The target was the plasmid stabilization protein from Sorangium cellulosum.

Target sequence: MKWTVDWTPTAIDSFQRIPWRDAERVAAAVYRLADTGEGALYVMPSDPTVMARLRIGSYRVRLTRDVRERVLRIWWVYRV

Starting nanobody, numbered sequentially along the chain: QVQLVESGGGLVQAGGSLKVSCAASGRFSSLYAMAWFRQAPGKEREFVSGISLVGRTEYADSVKGRFTISRDNTKNTVSLQMDSLKPEDTAVYYCAASQGLLSLLSPPDGYDYWGQGTQVTVSS

Co-folded model of the target and the binder:
Amino acid sequence: MKWTVDWTPTAIDSFQRIPWRDAERVAAAVYRLADTGEGALYVMPSDPTVMARLRIGSYRVRLTRDVRERVLRIWWVYRV
Amino acid sequence: QVQLVESGGGLVQAGGSLKVSCAASGRFSSLYAMAWFRQAPGKEREFVSGISLVGRTEYADSVKGRFTISRDNTKNTVSLQMDSLKPEDTAVYYCAASQGLLSLLSPPDGYDYWGQGTQVTVSS
Repeated sequence: MKWTVDWTPTAIDSFQRIPWRDAERVAAAVYRLADTGEGALYVMPSDPTVMARLRIGSYRVRLTRDVRERVLRIWWVYRV
Repeated sequence: QVQLVESGGGLVQAGGSLKVSCAASGRFSSLYAMAWFRQAPGKEREFVSGISLVGRTEYADSVKGRFTISRDNTKNTVSLQMDSLKPEDTAVYYCAASQGLLSLLSPPDGYDYWGQGTQVTVSS
């Protein structure tokens, strides 16, 4: 089932602050999650916002899933 | 569902400068790739420049060093600054965009959305 990716302004800003090759790799993982459901996705069971975290190597993407509209909303990326 | 609207075209003398802009509107306006193509009479549409959401840029060899693409993600606007213009730059300039992941150098049919075009005319 295919989802639409929606990048918040904060997400775009955070992506532009990391090396572009890393940003491309992380973005590809986001679109793979949206297209196929594949990815190292973690959702806190008790989180009332249903905030999820996608892991790509040393990077984490914080996102929410709007099931009604089938939208993956990307909030920001960070390195651990 | 996404509309692209170009602006800024016009007539300019050779050696001059012009800036064209493209604004995206619609439900899903956060587009991964945005690009400029151009088409002169009797010729095929050709890639000019593109920019991705993550900041990667590409330029056709014929415009490198003269054109600069930029993107304002807060307004979903892409602009093309065209300096040192030549008569051979005369064309209709089209804004194109992809909602999903796309290589900037993809053929025109890889881009999901297209604007109506804006005329740029460079007189000698």

All structures and effects on binding described here were computed rather than measured.

## Mutant 1: S30D

Ser30, in the binder's CDR1, hydrogen-bonded to target Asp6 and the backbone of Trp7, and also packed against Trp7. With aspartate there, predicted binding was much weaker than for the starting design, and no reliable pose emerged. Placing a negative charge beside Asp6 probably caused repulsion.

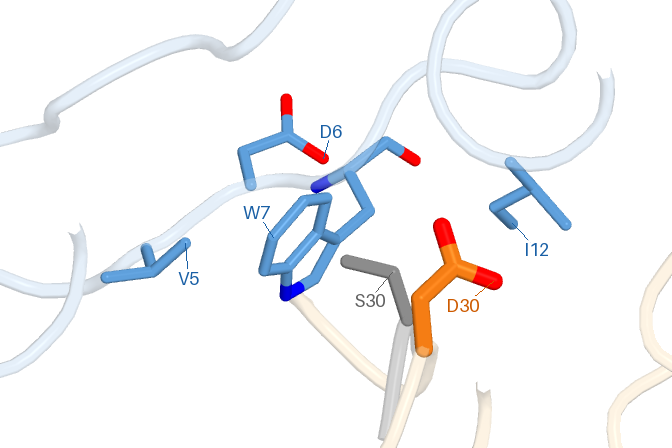
S30D is shown with the old side chain in gray, the new one in orange, and target Val5, Asp6, Trp7 and Ile12 in blue. Throughout, dashed lines are the polar contacts of just the one model drawn; only those that persist from model to model count as bonds in the text.

## Mutant 2: Y32V

Valine replaced CDR1 Tyr32, which rested against target Tyr31. Predicted binding fell sharply, and the complex could not be modelled with confidence. A short, branched side chain likely could not reproduce the contact between two aromatic residues.

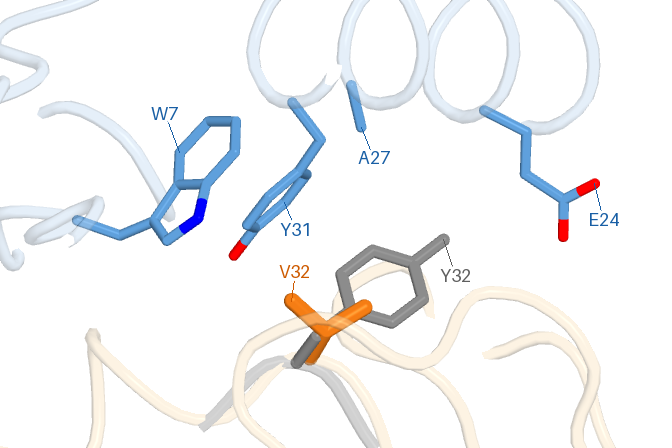
Y32V is shown with target Trp7, Glu24, Ala27 and Tyr31.

## Mutant 3: F28M and L101D

This pair replaced CDR1 Phe28, which touched target Val71, and CDR3 Leu101, which touched target Ala28 and Tyr31. Predicted binding was weaker, with no dependable pose. Pushing a carboxylate into a hydrophobic contact was a plausible cause, but the two replacements were not tested separately.

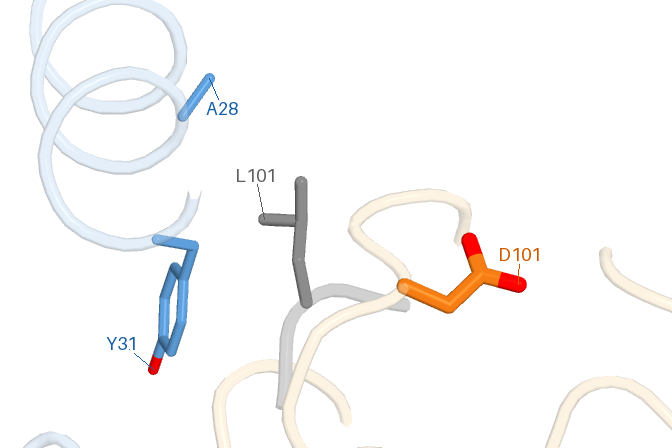
L101D appears beside target Ala28 and Tyr31.

## Mutant 4: R56W

Arg56 in CDR2 lay against target Trp20 and formed a salt bridge with Glu24. Tryptophan made predicted binding far weaker and left the pose uncertain. Arginine presumably suited this spot by offering both a packing surface and a positive charge, of which tryptophan supplied only the first.

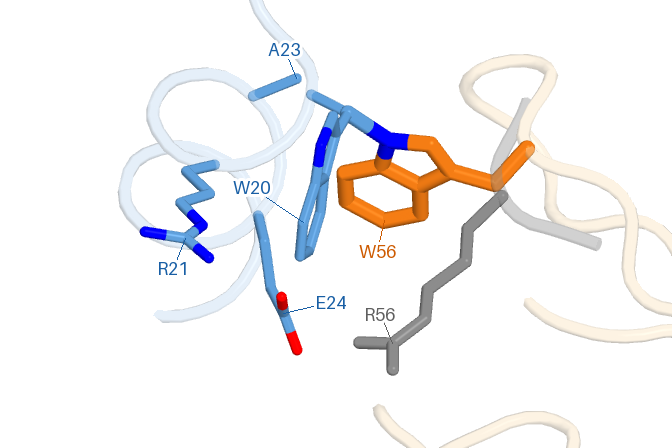
R56W is drawn with target Trp20, Arg21, Ala23 and Glu24.

## Mutant 5: Y32G

Glycine removed the binder's Tyr32 side chain, the partner of target Tyr31. The mutant was predicted to bind much more weakly, and had no trustworthy pose. Loss of the ring was the likely cause, perhaps compounded by a more flexible loop.

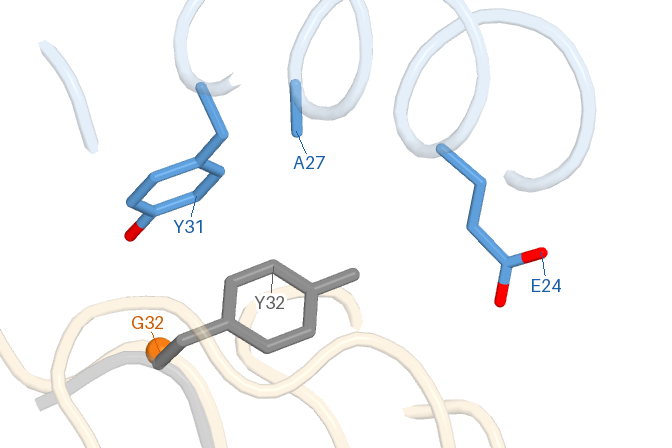
Y32G is shown near target Glu24, Ala27 and Tyr31.

## Mutant 6: L53I

Leu53 in CDR2 packed against target Trp7 and Ile12, while its backbone hydrogen-bonded to Gln16. Isoleucine strengthened predicted binding, and this mutant displaced the starting design as the running best. The contacts were unchanged and did not explain the gain, though branching nearer the backbone may have improved the fit.

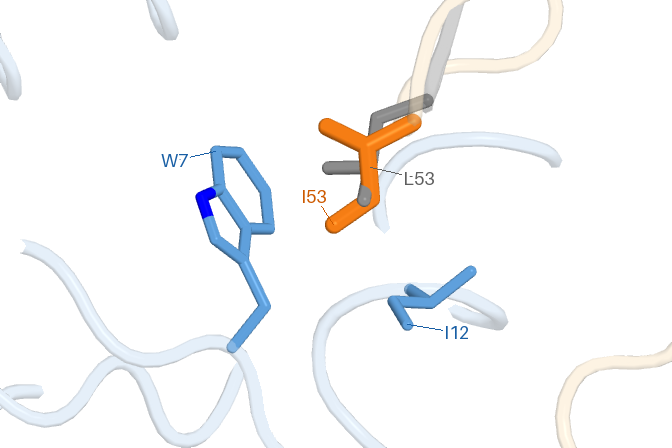
L53I appears with target Trp7 and Ile12.

## Mutant 7: S30R

With L53I retained, arginine replaced binder Ser30, which touched and hydrogen-bonded to target Asp6 and Trp7. Predicted binding was essentially unchanged, so serine stayed. Arg30 lost the hydrogen bonds but lay against target Trp7, Pro9 and Ile12, suggesting that broader packing made up the difference.

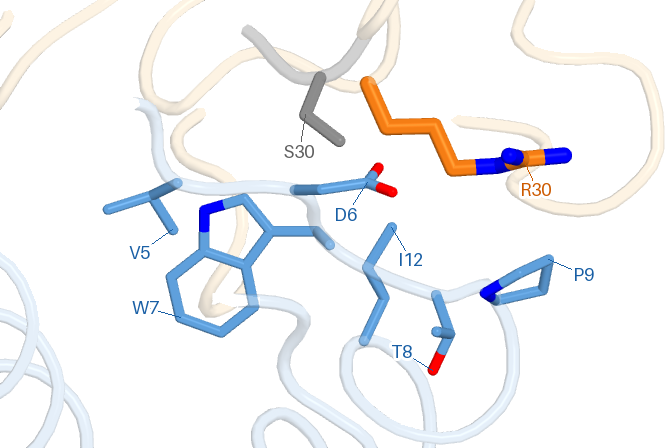
S30R is shown alongside target Val5 through Pro9, and Ile12.

## Mutant 8: S30G and V54T

Binder Ser30, the partner of target Asp6 and Trp7, was replaced together with CDR2 Val54, which contacted target Trp7, Phe15 and Ala23. The result was weaker predicted binding than for the running best.

The pose shifted: the Gly30 backbone hydrogen-bonded to target Tyr31, and Thr54 touched target Phe15 and Glu24. Binder Ile53 gained target Tyr31 but lost Ile12 and its bond to Gln16, and framework Asn73 also lost Ile12. Either removing the serine side chain or adding a hydroxyl to a hydrophobic patch could have been responsible.

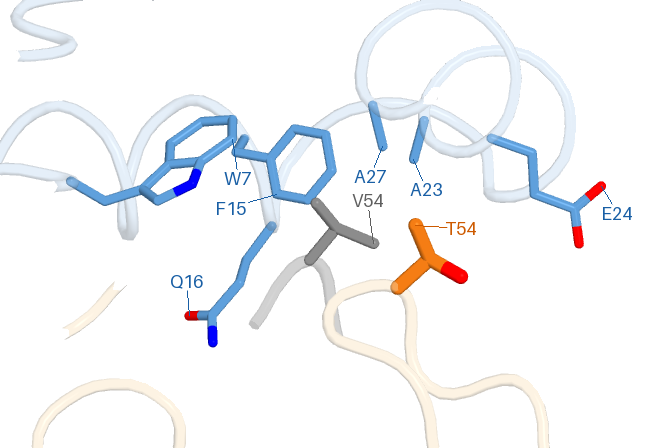
V54T is drawn among target Trp7, Phe15, Gln16, Ala23, Glu24 and Ala27.

## Mutant 9: R27K

Arg27 in CDR1 formed a salt bridge with target Glu69. Lysine kept the charge, yet predicted binding weakened. Lys27 made no persistent target contact, possibly because of its shorter reach, though that did not establish that the bridge was essential.

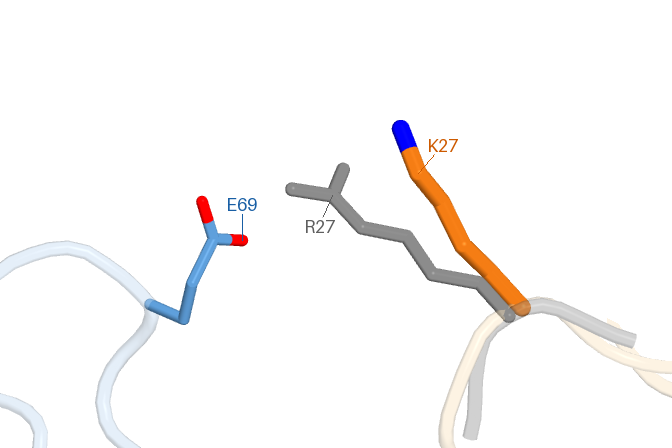
R27K is shown with target Glu69.

## Mutant 10: L101F

Phenylalanine replaced CDR3 Leu101, which sat against Ala28 and Tyr31 on a target helix. Predicted binding became much stronger, and L101F joined L53I in the running best. Phe101 kept both contacts and added target Ala27. The small alanine side chains probably left a shallow nonpolar surface that a broad ring covered well.

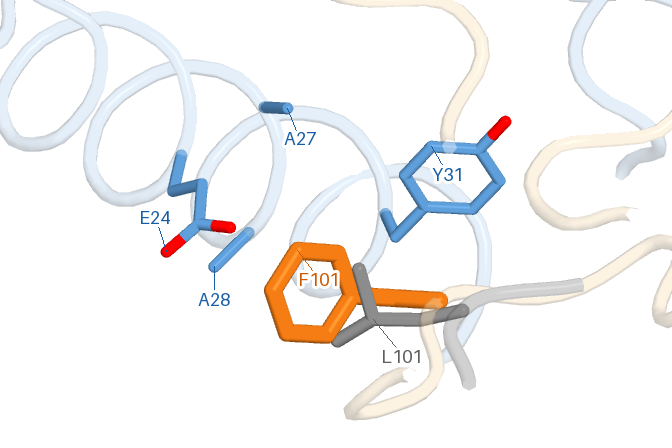
L101F appears with target Glu24, Ala27, Ala28 and Tyr31.

## Mutant 11: S29V and F101L

In the running best, CDR1 Ser29 hydrogen-bonded to target Thr4 and touched Asp6, while binder Phe101 covered target Ala27, Ala28 and Tyr31. Replacing both weakened predicted binding greatly and gave no reliable pose. Returning to leucine presumably surrendered the previous gain, so this mutant alone could not reveal valine's share.

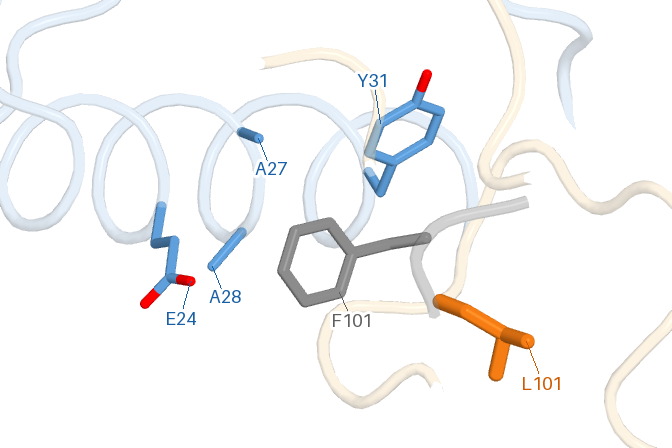
F101L is drawn beside target Glu24, Ala27, Ala28 and Tyr31.

## Mutant 12: Y32E

Glutamate took the place of binder Tyr32, which still leaned on target Tyr31. Predicted binding was far weaker, and the binder could not be placed confidently. A carboxylate was probably a poor substitute for the ring, especially with target Glu24 nearby.

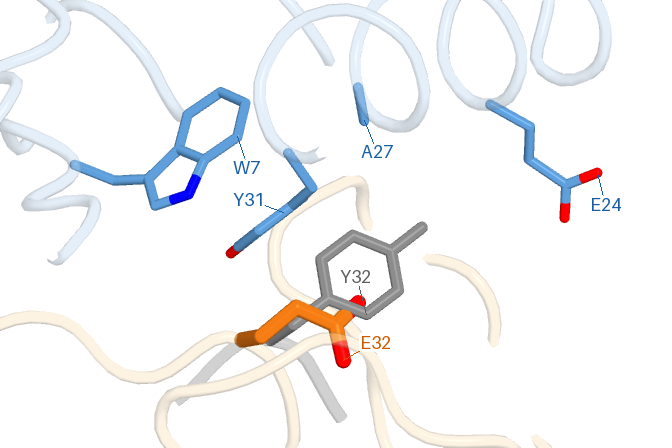
Y32E is shown among target Trp7, Glu24, Ala27 and Tyr31.

## Mutant 13: Y32K

Here binder Tyr32, next to target Tyr31, became lysine. A large drop in predicted binding followed, again without a dependable pose. Since both charges, valine and glycine had all fared badly, the missing aromatic ring was the simplest shared explanation.

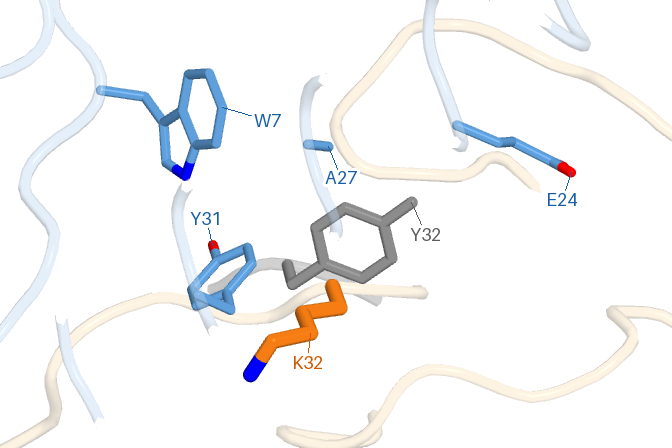
Y32K appears with target Trp7, Glu24, Ala27 and Tyr31.

## Mutant 14: S29V

With Phe101 left in place, valine replaced binder Ser29, the partner of target Thr4 and Asp6. This alone made predicted binding much weaker and the pose uncertain. Valine lacked the hydroxyl that likely bonded to Thr4, and its branching may have crowded the target strand.

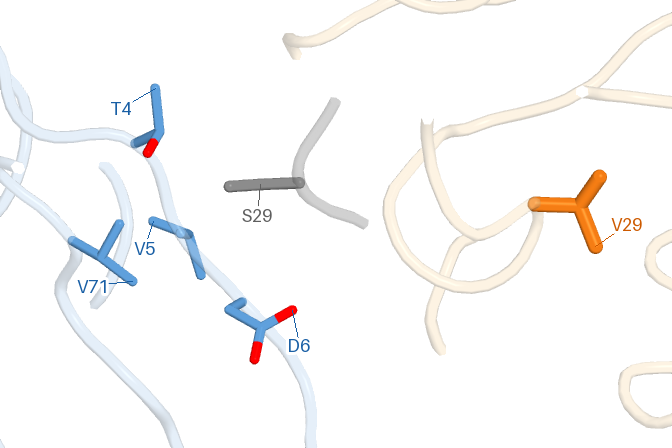
S29V is laid onto the earlier design's pose, with target Thr4, Val5, Asp6 and Val71.

## Mutant 15: S29Y

Binder Ser29, hydrogen-bonded to target Thr4 and touching Asp6, next became tyrosine. Predicted binding weakened severely, and no convincing pose was found. Tyrosine carried a hydroxyl, but at the end of a large ring, so small size probably mattered too.

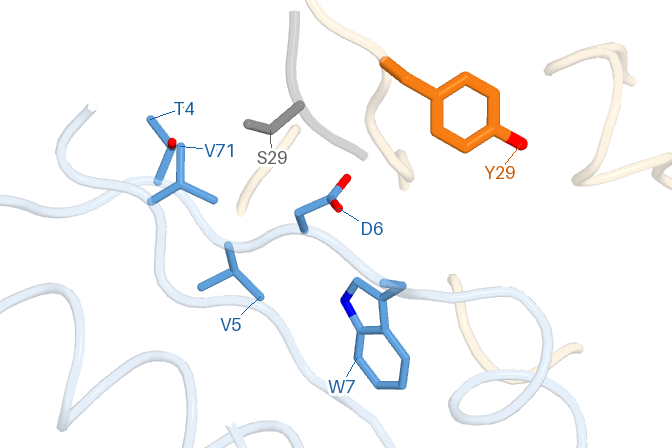
S29Y is overlaid on the earlier design's pose, with target Thr4 through Trp7, and Val71.

## Mutant 16: G100L

Gly100 in CDR3 only grazed target Tyr31. Leucine gave much weaker predicted binding, without a reliable pose. So slight a contact did not explain the loss; there may have been no room for a side chain, or the loop may have needed backbone angles that favor glycine.

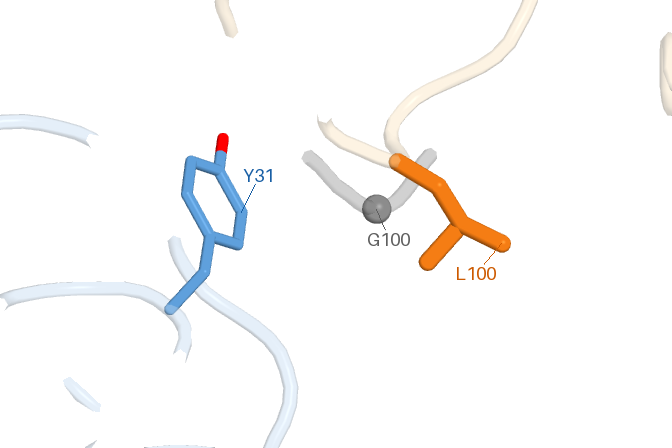
G100L is shown beside target Tyr31.

## Mutant 17: S30W and Y32R

These replacements removed binder Ser30, bonded to target Asp6 and Trp7, and binder Tyr32, packed against target Tyr31. Predicted binding was far weaker than for the running best, and the pose was unresolved. The loss fitted the other Tyr32 results, although tryptophan's bulk could have contributed.

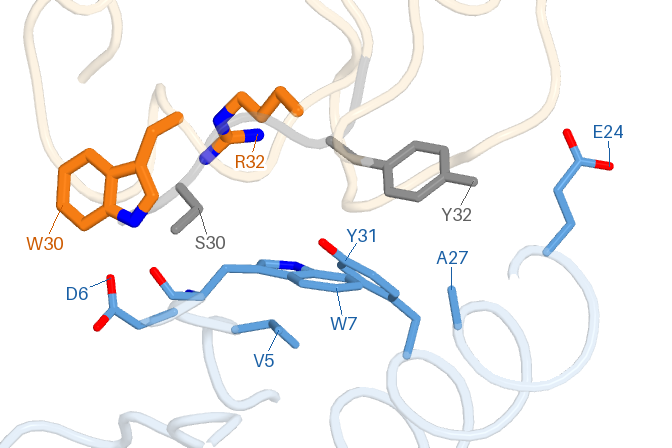
S30W and Y32R are laid onto the earlier design's pose, with target Val5, Asp6, Trp7, Glu24, Ala27 and Tyr31.

## Mutant 18: R27S and V54F

Serine replaced binder Arg27, which by now had no lasting target contact, and phenylalanine replaced Val54, which touched target Trp7, Phe15 and Ala23. Predicted binding was stronger, making this the running best.

Ser27 likewise had no stable partner. Phe54 packed against target Trp7, Ile12, Phe15 and Ala27, and its backbone took over the hydrogen bond to Gln16 from binder Ile53. Elsewhere in the binder, Ser29 gained packing with target Thr4, Ser30 a backbone-to-backbone hydrogen bond with target Val5, and Phe101 contact with target Glu24, while Asn73 lost target Ile12. Fuller coverage of the hydrophobic patch was a plausible reason for the gain, but neither replacement was tested alone.

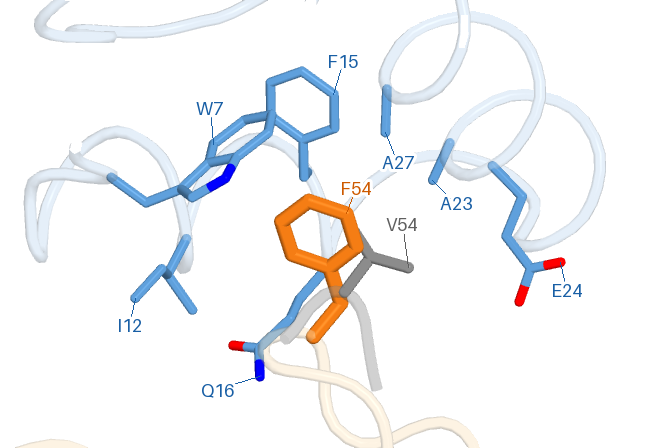
V54F is drawn among target Trp7, Ile12, Phe15, Gln16, Ala23, Glu24 and Ala27.

## What the predictions favored

The best design overall carried R27S, L53I, V54F and L101F. Its interface was modelled confidently, and its predicted binding was much stronger than the starting nanobody's.

Final sequence: QVQLVESGGGLVQAGGSLKVSCAASGSFSSLYAMAWFRQAPGKEREFVSGISIFGRTEYADSVKGRFTISRDNTKNTVSLQMDSLKPEDTAVYYCAASQGFLSLLSPPDGYDYWGQGTQVTVSS

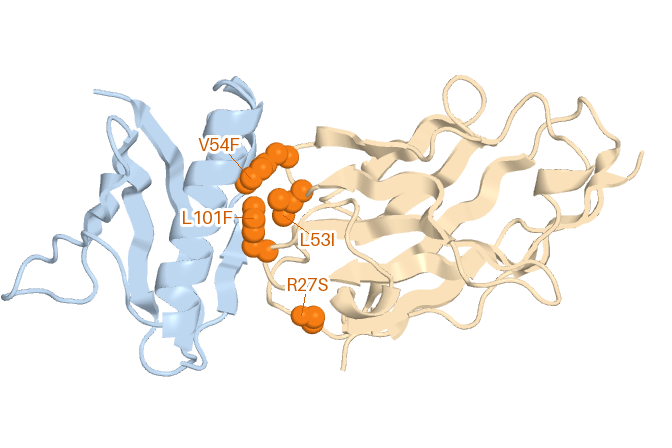
The whole final complex is shown with the target in pale blue, the binder in pale orange, and side chains that differ from the start as orange spheres.

Along the target strand from Thr4 to Trp7, the predictions favored small hydrogen-bonding residues at binder positions 29 and 30, although 30 also tolerated arginine. The target's hydrophobic patch around Trp7, Ile12 and Phe15 was best matched by a design with Ile53 and Phe54. Around target Tyr31, aromatic binder residues were preferred: Tyr32, and Phe101 reaching across target Ala27 and Ala28. Binder Arg56 supplied a long, positive side chain for target Trp20 and Glu24.

The predictions argued against an acid at binder position 30, larger side chains at 29 or 100, tryptophan at 56, and giving up the ring at 32 or 101. Polar replacements at 54 and 101 also looked unfavorable, though that evidence came only from double mutants.